Side chains at the interface of a minibinder and an ATP-binding protein

We begin with a helical minibinder of 92 residues, which lies across the strands and neighbouring loops of its target, an ATP-binding protein from Nocardiopsaceae. Every structure and every effect on binding described here comes from computation, not experiment.

The target: MVHEVGAQEKISYGRNDRFAGGPVGGGSFWTDDDGQPVAKIGGPREWRPTPMIDVRVGDVFSVGGQAWRVTDIVDADSPSAYLLATRIS

The starting design: SIKEKLLKRLEEQIEDEDYDWWAFNFLAGVIEQYVHHSKSPFYESTTAEDFEEILELIDEVIEKLSKDYAKELKKVKKKVKKALKKKKKEEQ

Modelled complex:
């Protein structure tokens, strides 16, 4: 999957979305004790042996040689939860 | 049933031959939403019977997973067992 720097992608609760290097899936979306949203996302085979990570707004994750910053996490604790990420490199 | 709904969603997310990876990511990530904290709408709307169905699904998937992924899914299973125990007390 080819994305230019600055491209935006969405990762939703319970869905897989295609990224370079493979799909990234949305797991749990919750609100932490400080009232901040958190998402658990599952990455492709390149993330092994660490299959899932927790991300917050501002965090960066890498997939397929591309770096993505989480810009928004919306509707945590809801079945309609999702995050937005922007490719930064 | 919640077991049937979750199984259907799992099957919809599997797009290639890597069953282990997709089944683990789906179950570990999605199911944790139900047990992450007791004030979650997911936890609150889930009955003890529903949690027993979730445990059945987890056990069926564990049987199909490689050893390393089965080990990780067992950690999620422990959290579901704790939620089931708590939910049974609440329903008494």
């Amino acid at each position: 999957m080819v994305h230019e720097v600055g491209a935006q992608e969405k990762i939703s609760y319970g869905r897989n979305d295609r990224f370079a290097g493979g799909p990234v899936g949305g797991g749990s979306f919750w609100t932490d004790d400080d009232g901040q949203p958190v998402a658990k996302i599952g990455g492709p085979r390149e993330w092994r042996p660490t299959p899932m990570i927790d991300v917050r707004v501002g965090d960066v994750f890498s997939v397929g040689g591309q770096a993505w910053r989480v810009t928004d996490i919306v509707d945590a604790d809801s079945p309609s939860a999702y995050l937005l990420a922007t490719r930064i490199s | 049933s919640i077991k049937e709904k979750l199984l259907k969603r799992l099957e919809e997310q599997i797009e290639d031959e890597d069953y282990d990876w997709w089944a683990f990511n789906f179950l570990a990530g999605v199911i944790e939403q139900y047990v992450h904290h007791s004030k979650s709408p997911f936890y609150e709307s889930t009955t003890a019977e529903d949690f027993e169905e979730i445990l059945e699904l987890i056990d069926e998937v564990i049987e199909k997973l490689s050893k390393d992924y089965a080990k990780e899914l067992k950690k999620v299973k422990k959290k579901v067992k704790k939620a089931l125990k708590k939910k049974k007390k609440e329903e008494q």

The binder's second helix supplies much of the interface. Its Trp21 hydrogen bonds to the backbone of target Gly43, its Gly29 makes a backbone-to-backbone hydrogen bond with target Ser28, and its Val30 and Gln33 lean on target Tyr13. Outside that helix, binder Phe42 nestles against target Tyr13 and Asp77 to Pro79. Binder Glu15, Asp18 and Glu32 form salt bridges with target Arg18, Arg45 and Lys40, respectively. Each variant is built on the best design so far, which we call the parent.

If we introduce Gln13His/Glu32Gln/His36Gln, should we expect the binder to improve? No, expect a decline. Position 13 loses its hold on target Arg15 and Asn16. The new glutamines still touch target Lys40 and Trp30, but without the former salt bridge and hydrogen bond. These polar losses may add up, and we keep the parent.

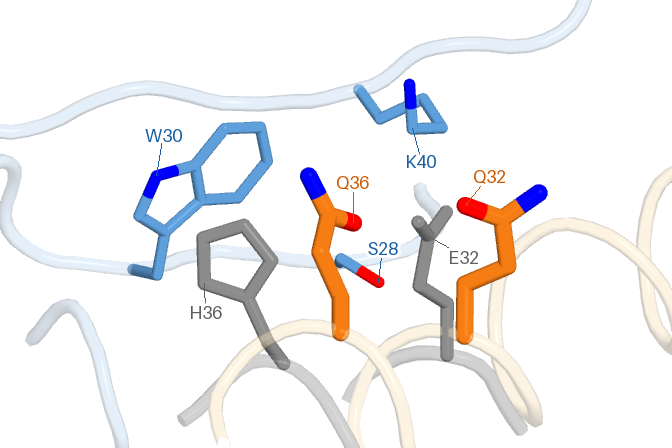
Glu32Gln and His36Gln near target Ser28, Trp30 and Lys40, with old side chains in gray, new ones in orange and target residues in blue. In every panel, a dashed line is a polar contact in that particular model; the text counts only contacts that most of the models share.

Is predicted binding lower or higher after Asp18Glu/Gly29Val/His36Val? Much lower, so the parent stays. The variant cannot be placed reliably, leaving no contacts to compare. One suspect is binder position 29: glycine lets the helix approach target Ser28 backbone to backbone, and a branched valine may not fit.

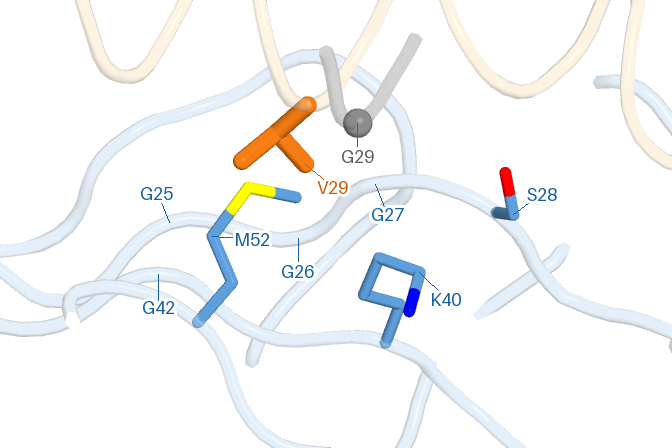
Gly29Val beside target Gly25, Gly26, Gly27 and Ser28.

Assume we introduce Glu15Pro/Glu32Leu/Tyr69Ile. Is binding predicted to drop? No, it is predicted to stay about level, and the parent is retained. The salt bridges to target Arg18 and Lys40 disappear, as does the hydrogen bond to target Arg48. Binder Leu32 still rests against that lysine, however, and binder Asn25 gains a hydrogen bond to the backbone of target Gly43, which may help offset the losses.

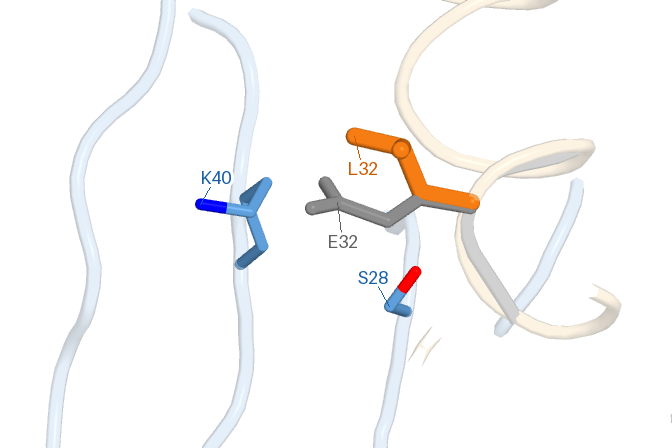
Glu32Leu with target Ser28 and Lys40.

What is the impact of Asp18Tyr/Trp22Val/Glu32Asp on binding strength? It is predicted to increase, and this variant becomes the parent. Binder Asp32, shorter than glutamate, trades the salt bridge for a hydrogen bond to target Ser28 while staying against target Lys40. Binder Val22 touches target Asn16 and Pro23 as tryptophan did, and Tyr18 gives up the bridge to target Arg45. A closer fit at position 32 could explain the gain, though no edit is tested alone.

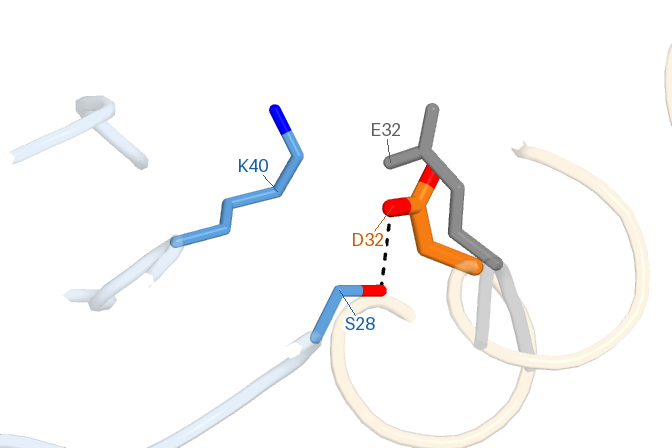
Glu32Asp with target Ser28 and Lys40.

Should we expect Val22Ser/Asp68Glu to improve the binder? Yes, improvement is expected, and both edits pass into the new parent. Position 22 exchanges its packing for a hydrogen bond from its backbone to target Asn16, against which binder Trp21 now also settles. Binder Glu68 keeps aspartate's salt bridge to target Arg48. Perhaps the small serine makes room, or the longer acid reaches more comfortably.

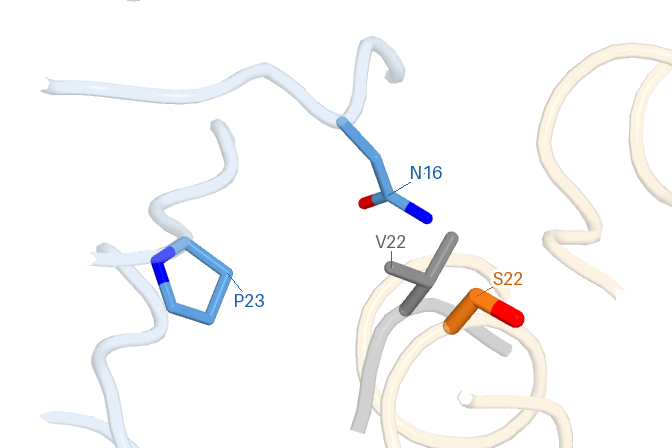
Val22Ser beside target Asn16 and Pro23.

Does Phe26Trp/His36Arg leave modelled binding lower or higher? Far lower, and we discard it. Binder Trp26 adds a hydrogen bond to the backbone of target Gly14. Binder Arg36 adds one to target Ser28 but brings its positive charge near target Lys40, and binder Glu72 leaves target Pro51. Extra bulk or charge repulsion might outweigh the new bonds.

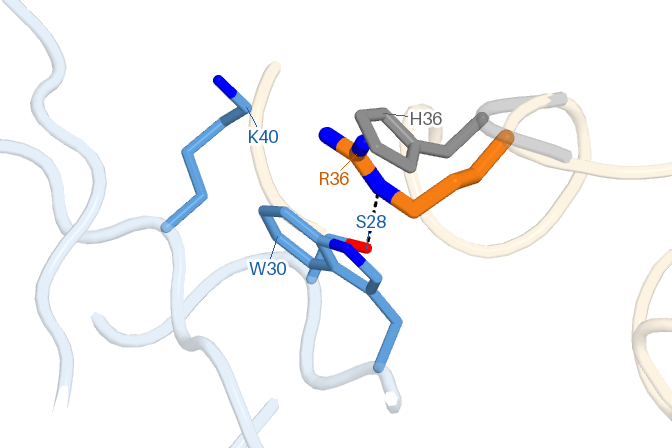
His36Arg among target Ser28, Trp30 and Lys40.

Suppose we make Gln13Met/Glu15Trp/Val30Ile. Is binding predicted to drop? Yes, steeply, so the parent stands. Binder Trp15 spreads over target Asn16 to Arg18 and Pro23, and binder Ile30 reaches target Gly14. Yet the salt bridge from position 15 is gone, and methionine cannot repeat glutamine's hydrogen bond to the backbone of target Asn16. Added nonpolar surface seems a poor substitute for these polar pairings.

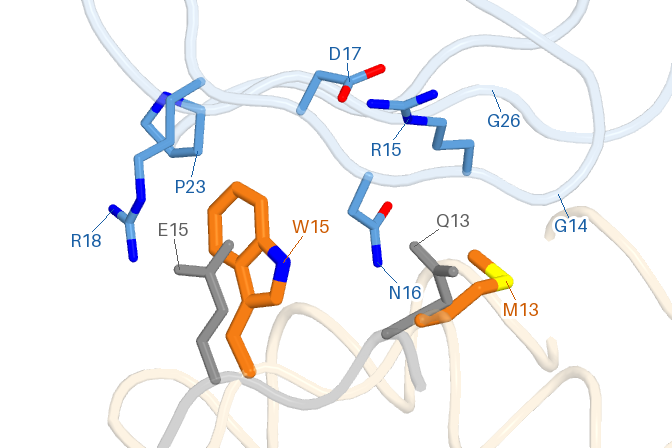
Gln13Met and Glu15Trp along target Gly14 to Arg18 and Pro23.

How does Glu15Asp/Phe26Trp/Ala28Gln affect binding strength? It is predicted to decrease greatly, and the parent is unchanged. Binder Asp15 preserves the bridge to target Arg18, and Trp26 again bonds to target Gly14. Binder Gln28 presses on target Met52, while binder Phe24 loses that contact. The larger side chains may disturb how the helix sits, and tryptophan at 26 is now a recurring suspect.

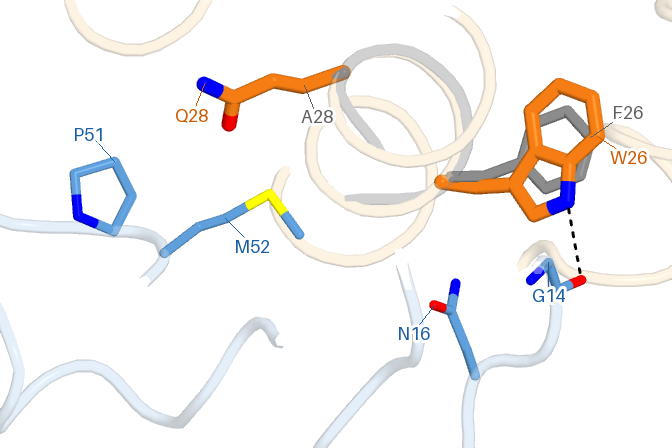
Phe26Trp and Ala28Gln with target Gly14, Asn16, Pro51 and Met52.

If we introduce Gln13Arg/Asp32Lys/Glu72Phe, should we expect an improvement? No, expect a severe decline, which leaves the parent in place. No dependable bound arrangement emerges, so we can only reason from the old contacts. Binder positions 13 and 32 lie against target Arg15 and Lys40, where new positive charges would plausibly be repelled.

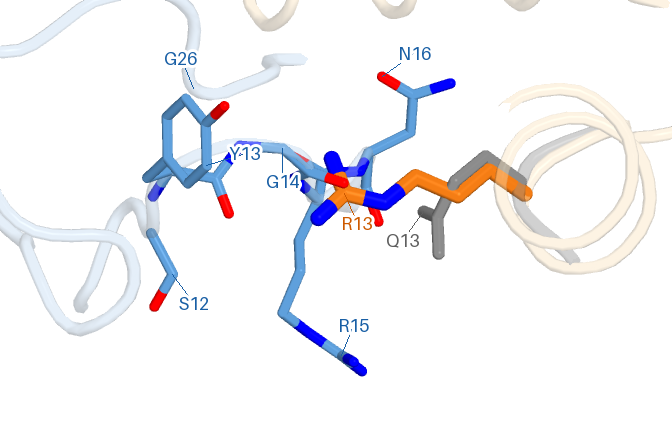
Gln13Arg, laid onto the parent's pose, near target Gly14, Arg15 and Asn16.

Is computed binding lower or higher after Phe26Leu/Asp32Gln/Glu68Ala? Lower by a wide margin, and none of it is kept. Binder Leu26 still meets target Gly14, but Gln32 lacks the hydrogen bond to target Ser28, and Ala68 cannot form a salt bridge with target Arg48. Removing acids that face a basic surface probably contributes, as may the loss of the aromatic ring.

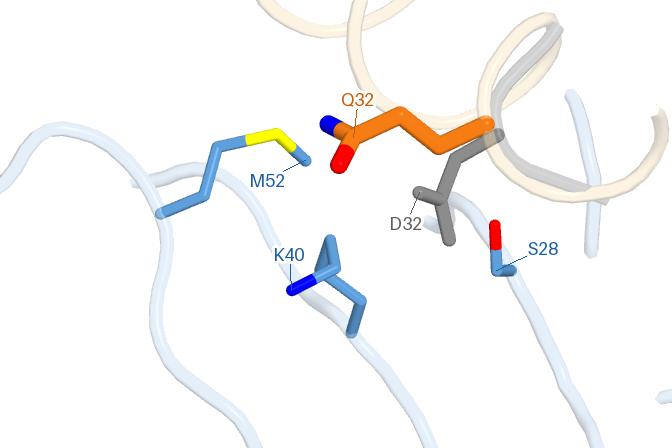
Asp32Gln with target Ser28, Lys40 and Met52.

Assume Tyr18Ala/Ala28Val/Glu68Asp is introduced. Is binding predicted to drop? Yes, sharply, and we stay with the parent. Binder Ala18 loses tyrosine's contact with target Arg18, while Asp68 keeps its salt bridge to target Arg48 but no longer packs against it. Binder Val28 gains contact with target Met52. As with glutamine at 28, growth accompanies a decline, suggesting that space there is limited.

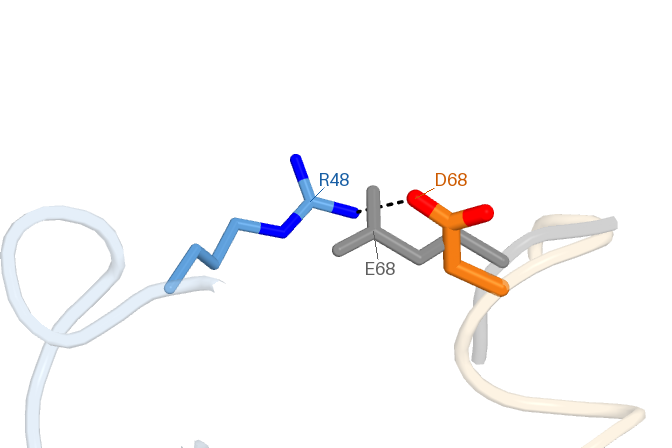
Glu68Asp facing target Arg48.

What does Trp21Leu/Val30Glu/Glu72Asp do to binding strength? The prediction is a large decrease, with no trustworthy placement on the target, so the parent remains. In the parent, Trp21 covers target Asn16, Pro23 and Val24 and bonds to the backbone of target Gly43. Leucine has neither the broad ring nor its hydrogen bond donor. Putting a charge at position 30, against target Tyr13, could also be costly.

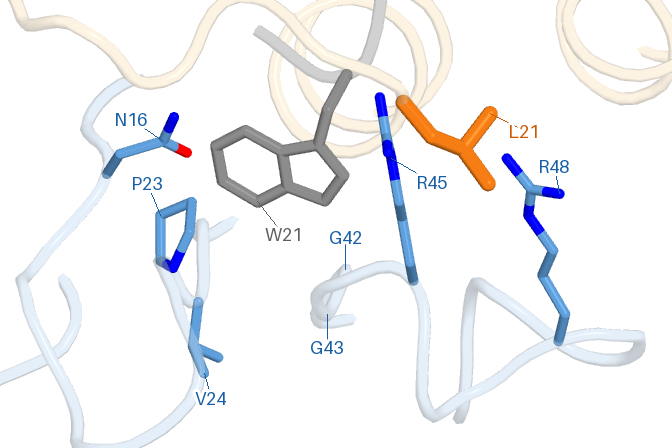
Trp21Leu among target Asn16, Pro23, Val24 and Gly43.

Would we expect Phe26Trp/Lys64Leu to improve the binder? No, expect a large decline, and the parent carries on. Binder position 64 makes no lasting target contact before or after. Trp26 bonds to target Gly14 once more, but the binder shifts and its Trp21 comes away from target Asn16 and Pro23. This strengthens the inference that tryptophan is too bulky at 26.

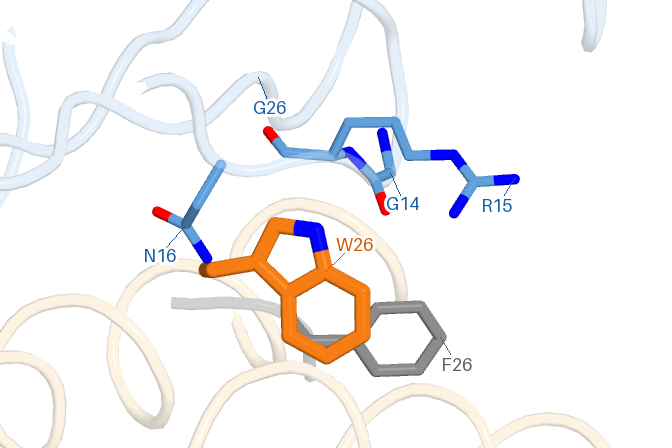
Phe26Trp near target Gly14, Arg15, Asn16 and Gly26.

After Arg9Glu/Asp32Gln/His36Arg, is predicted binding lower or higher? Lower, so we set it aside. Binder Arg9 only grazes the target, and Glu9 finds no regular partner. Binder Gln32 again forfeits the hydrogen bond to target Ser28. It also removes a negative charge beside target Lys40 just as binder Arg36 brings a positive one close, probably an unfavorable combination.

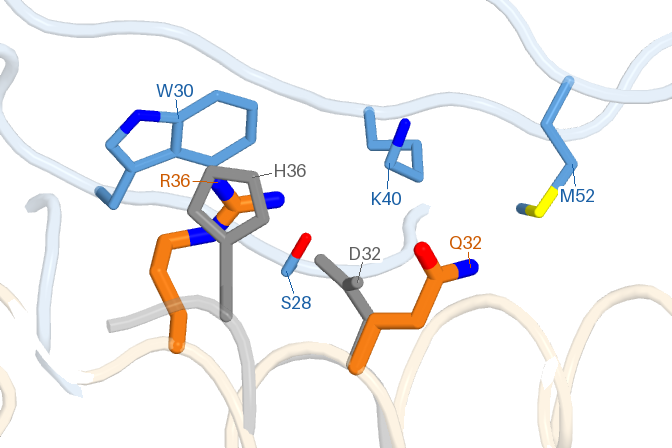
Asp32Gln and His36Arg with target Ser28, Trp30 and Lys40.

Suppose we introduce Glu15Asp/Asn25Thr/His36Arg. Is binding predicted to drop? No, it is predicted to rise, and this becomes the parent. Binder Thr25 gives up asparagine's hydrogen bonds but stays against target Gly25, which binder Trp21 now reaches too. Binder Asp15 holds the bridge to target Arg18, binder Glu17 joins it, and binder Tyr18 meets target Pro23. Arg36 still lies near target Lys40, so that charge is evidently tolerable here, with binder Asp32 and Phe26 intact. We cannot say which edit drives the gain.

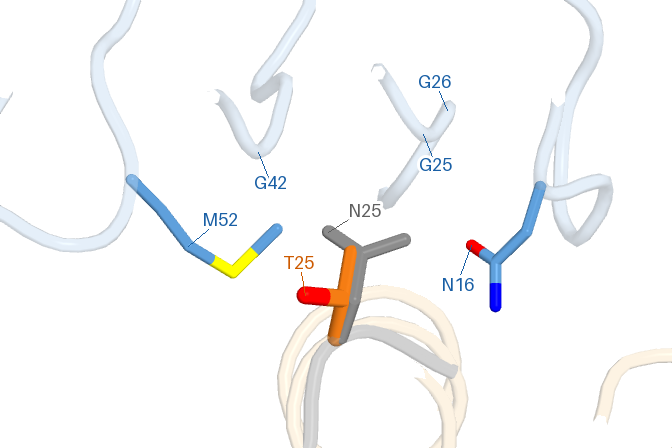
Asn25Thr beside target Asn16, Gly25 and Gly42.

What is the impact of Leu7Lys/Glu53Gln/Ile54Met on binding strength? It is predicted to be essentially unaffected, and we keep the parent. None of these binder positions has a persistent target contact with either side chain, which fits the lack of change.

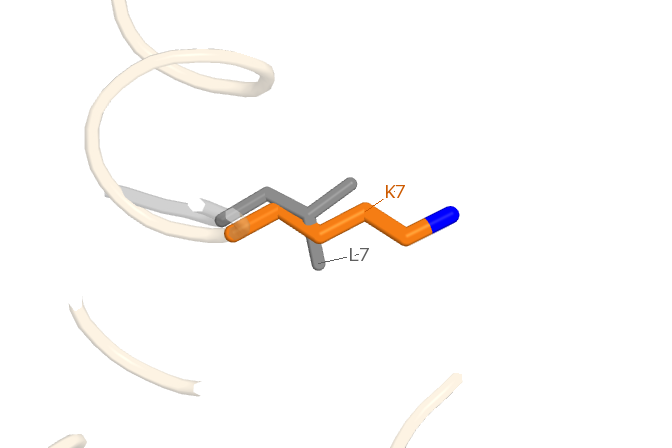
Leu7Lys on the binder, with no target residue close enough to draw.

The best design overall is therefore the parent formed by Glu15Asp/Asn25Thr/His36Arg. Relative to the start it carries Glu15Asp/Asp18Tyr/Trp22Ser/Asn25Thr/Glu32Asp/His36Arg/Asp68Glu, and it is predicted to bind far better, through a confidently modelled interface.

Its sequence: SIKEKLLKRLEEQIDDEYYDWSAFTFLAGVIDQYVRHSKSPFYESTTAEDFEEILELIDEVIEKLSKEYAKELKKVKKKVKKALKKKKKEEQ

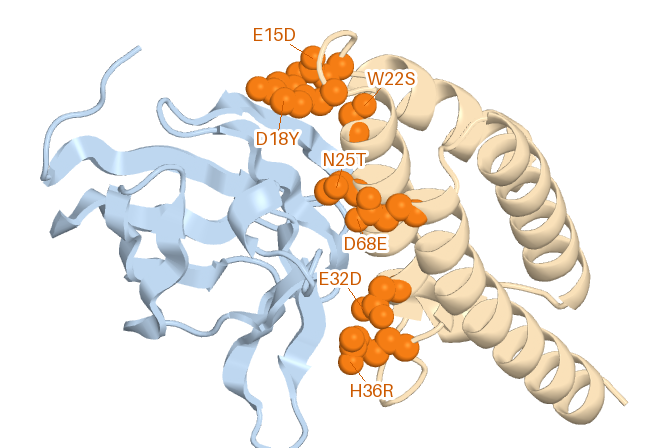
The whole final complex, with the target in pale blue, the binder in pale orange and side chains that differ from the start as orange spheres.

So what does this target want from a binder? The predictions favor a helix that lies close against its glycine-rich strands, with small residues at binder positions 22, 25 and 28 and glycine at 29. Around these they favor nonpolar side chains of matched size: Trp21 over target Pro23 to Gly25, Phe26 on target Gly14, and Val30 on target Tyr13. Binder Phe24, Gln33 and Phe42 also carry the interface, though no variant tests them.

Among polar contacts, the predictions favor binder Gln13 bonding to target Asn16, a short Asp32 between target Ser28 and Lys40, acids at 15 and 17 for target Arg18, and Glu68 for target Arg48. They argue against tryptophan or leucine at 26, larger residues at 28 and 29, loss of the ring at 21, an acid at 30, glutamine at 32, and positive charge at 13 or 32. Because the edits come in groups, each preference is an inference, but together they favor close fit and well-placed polar partners over added bulk.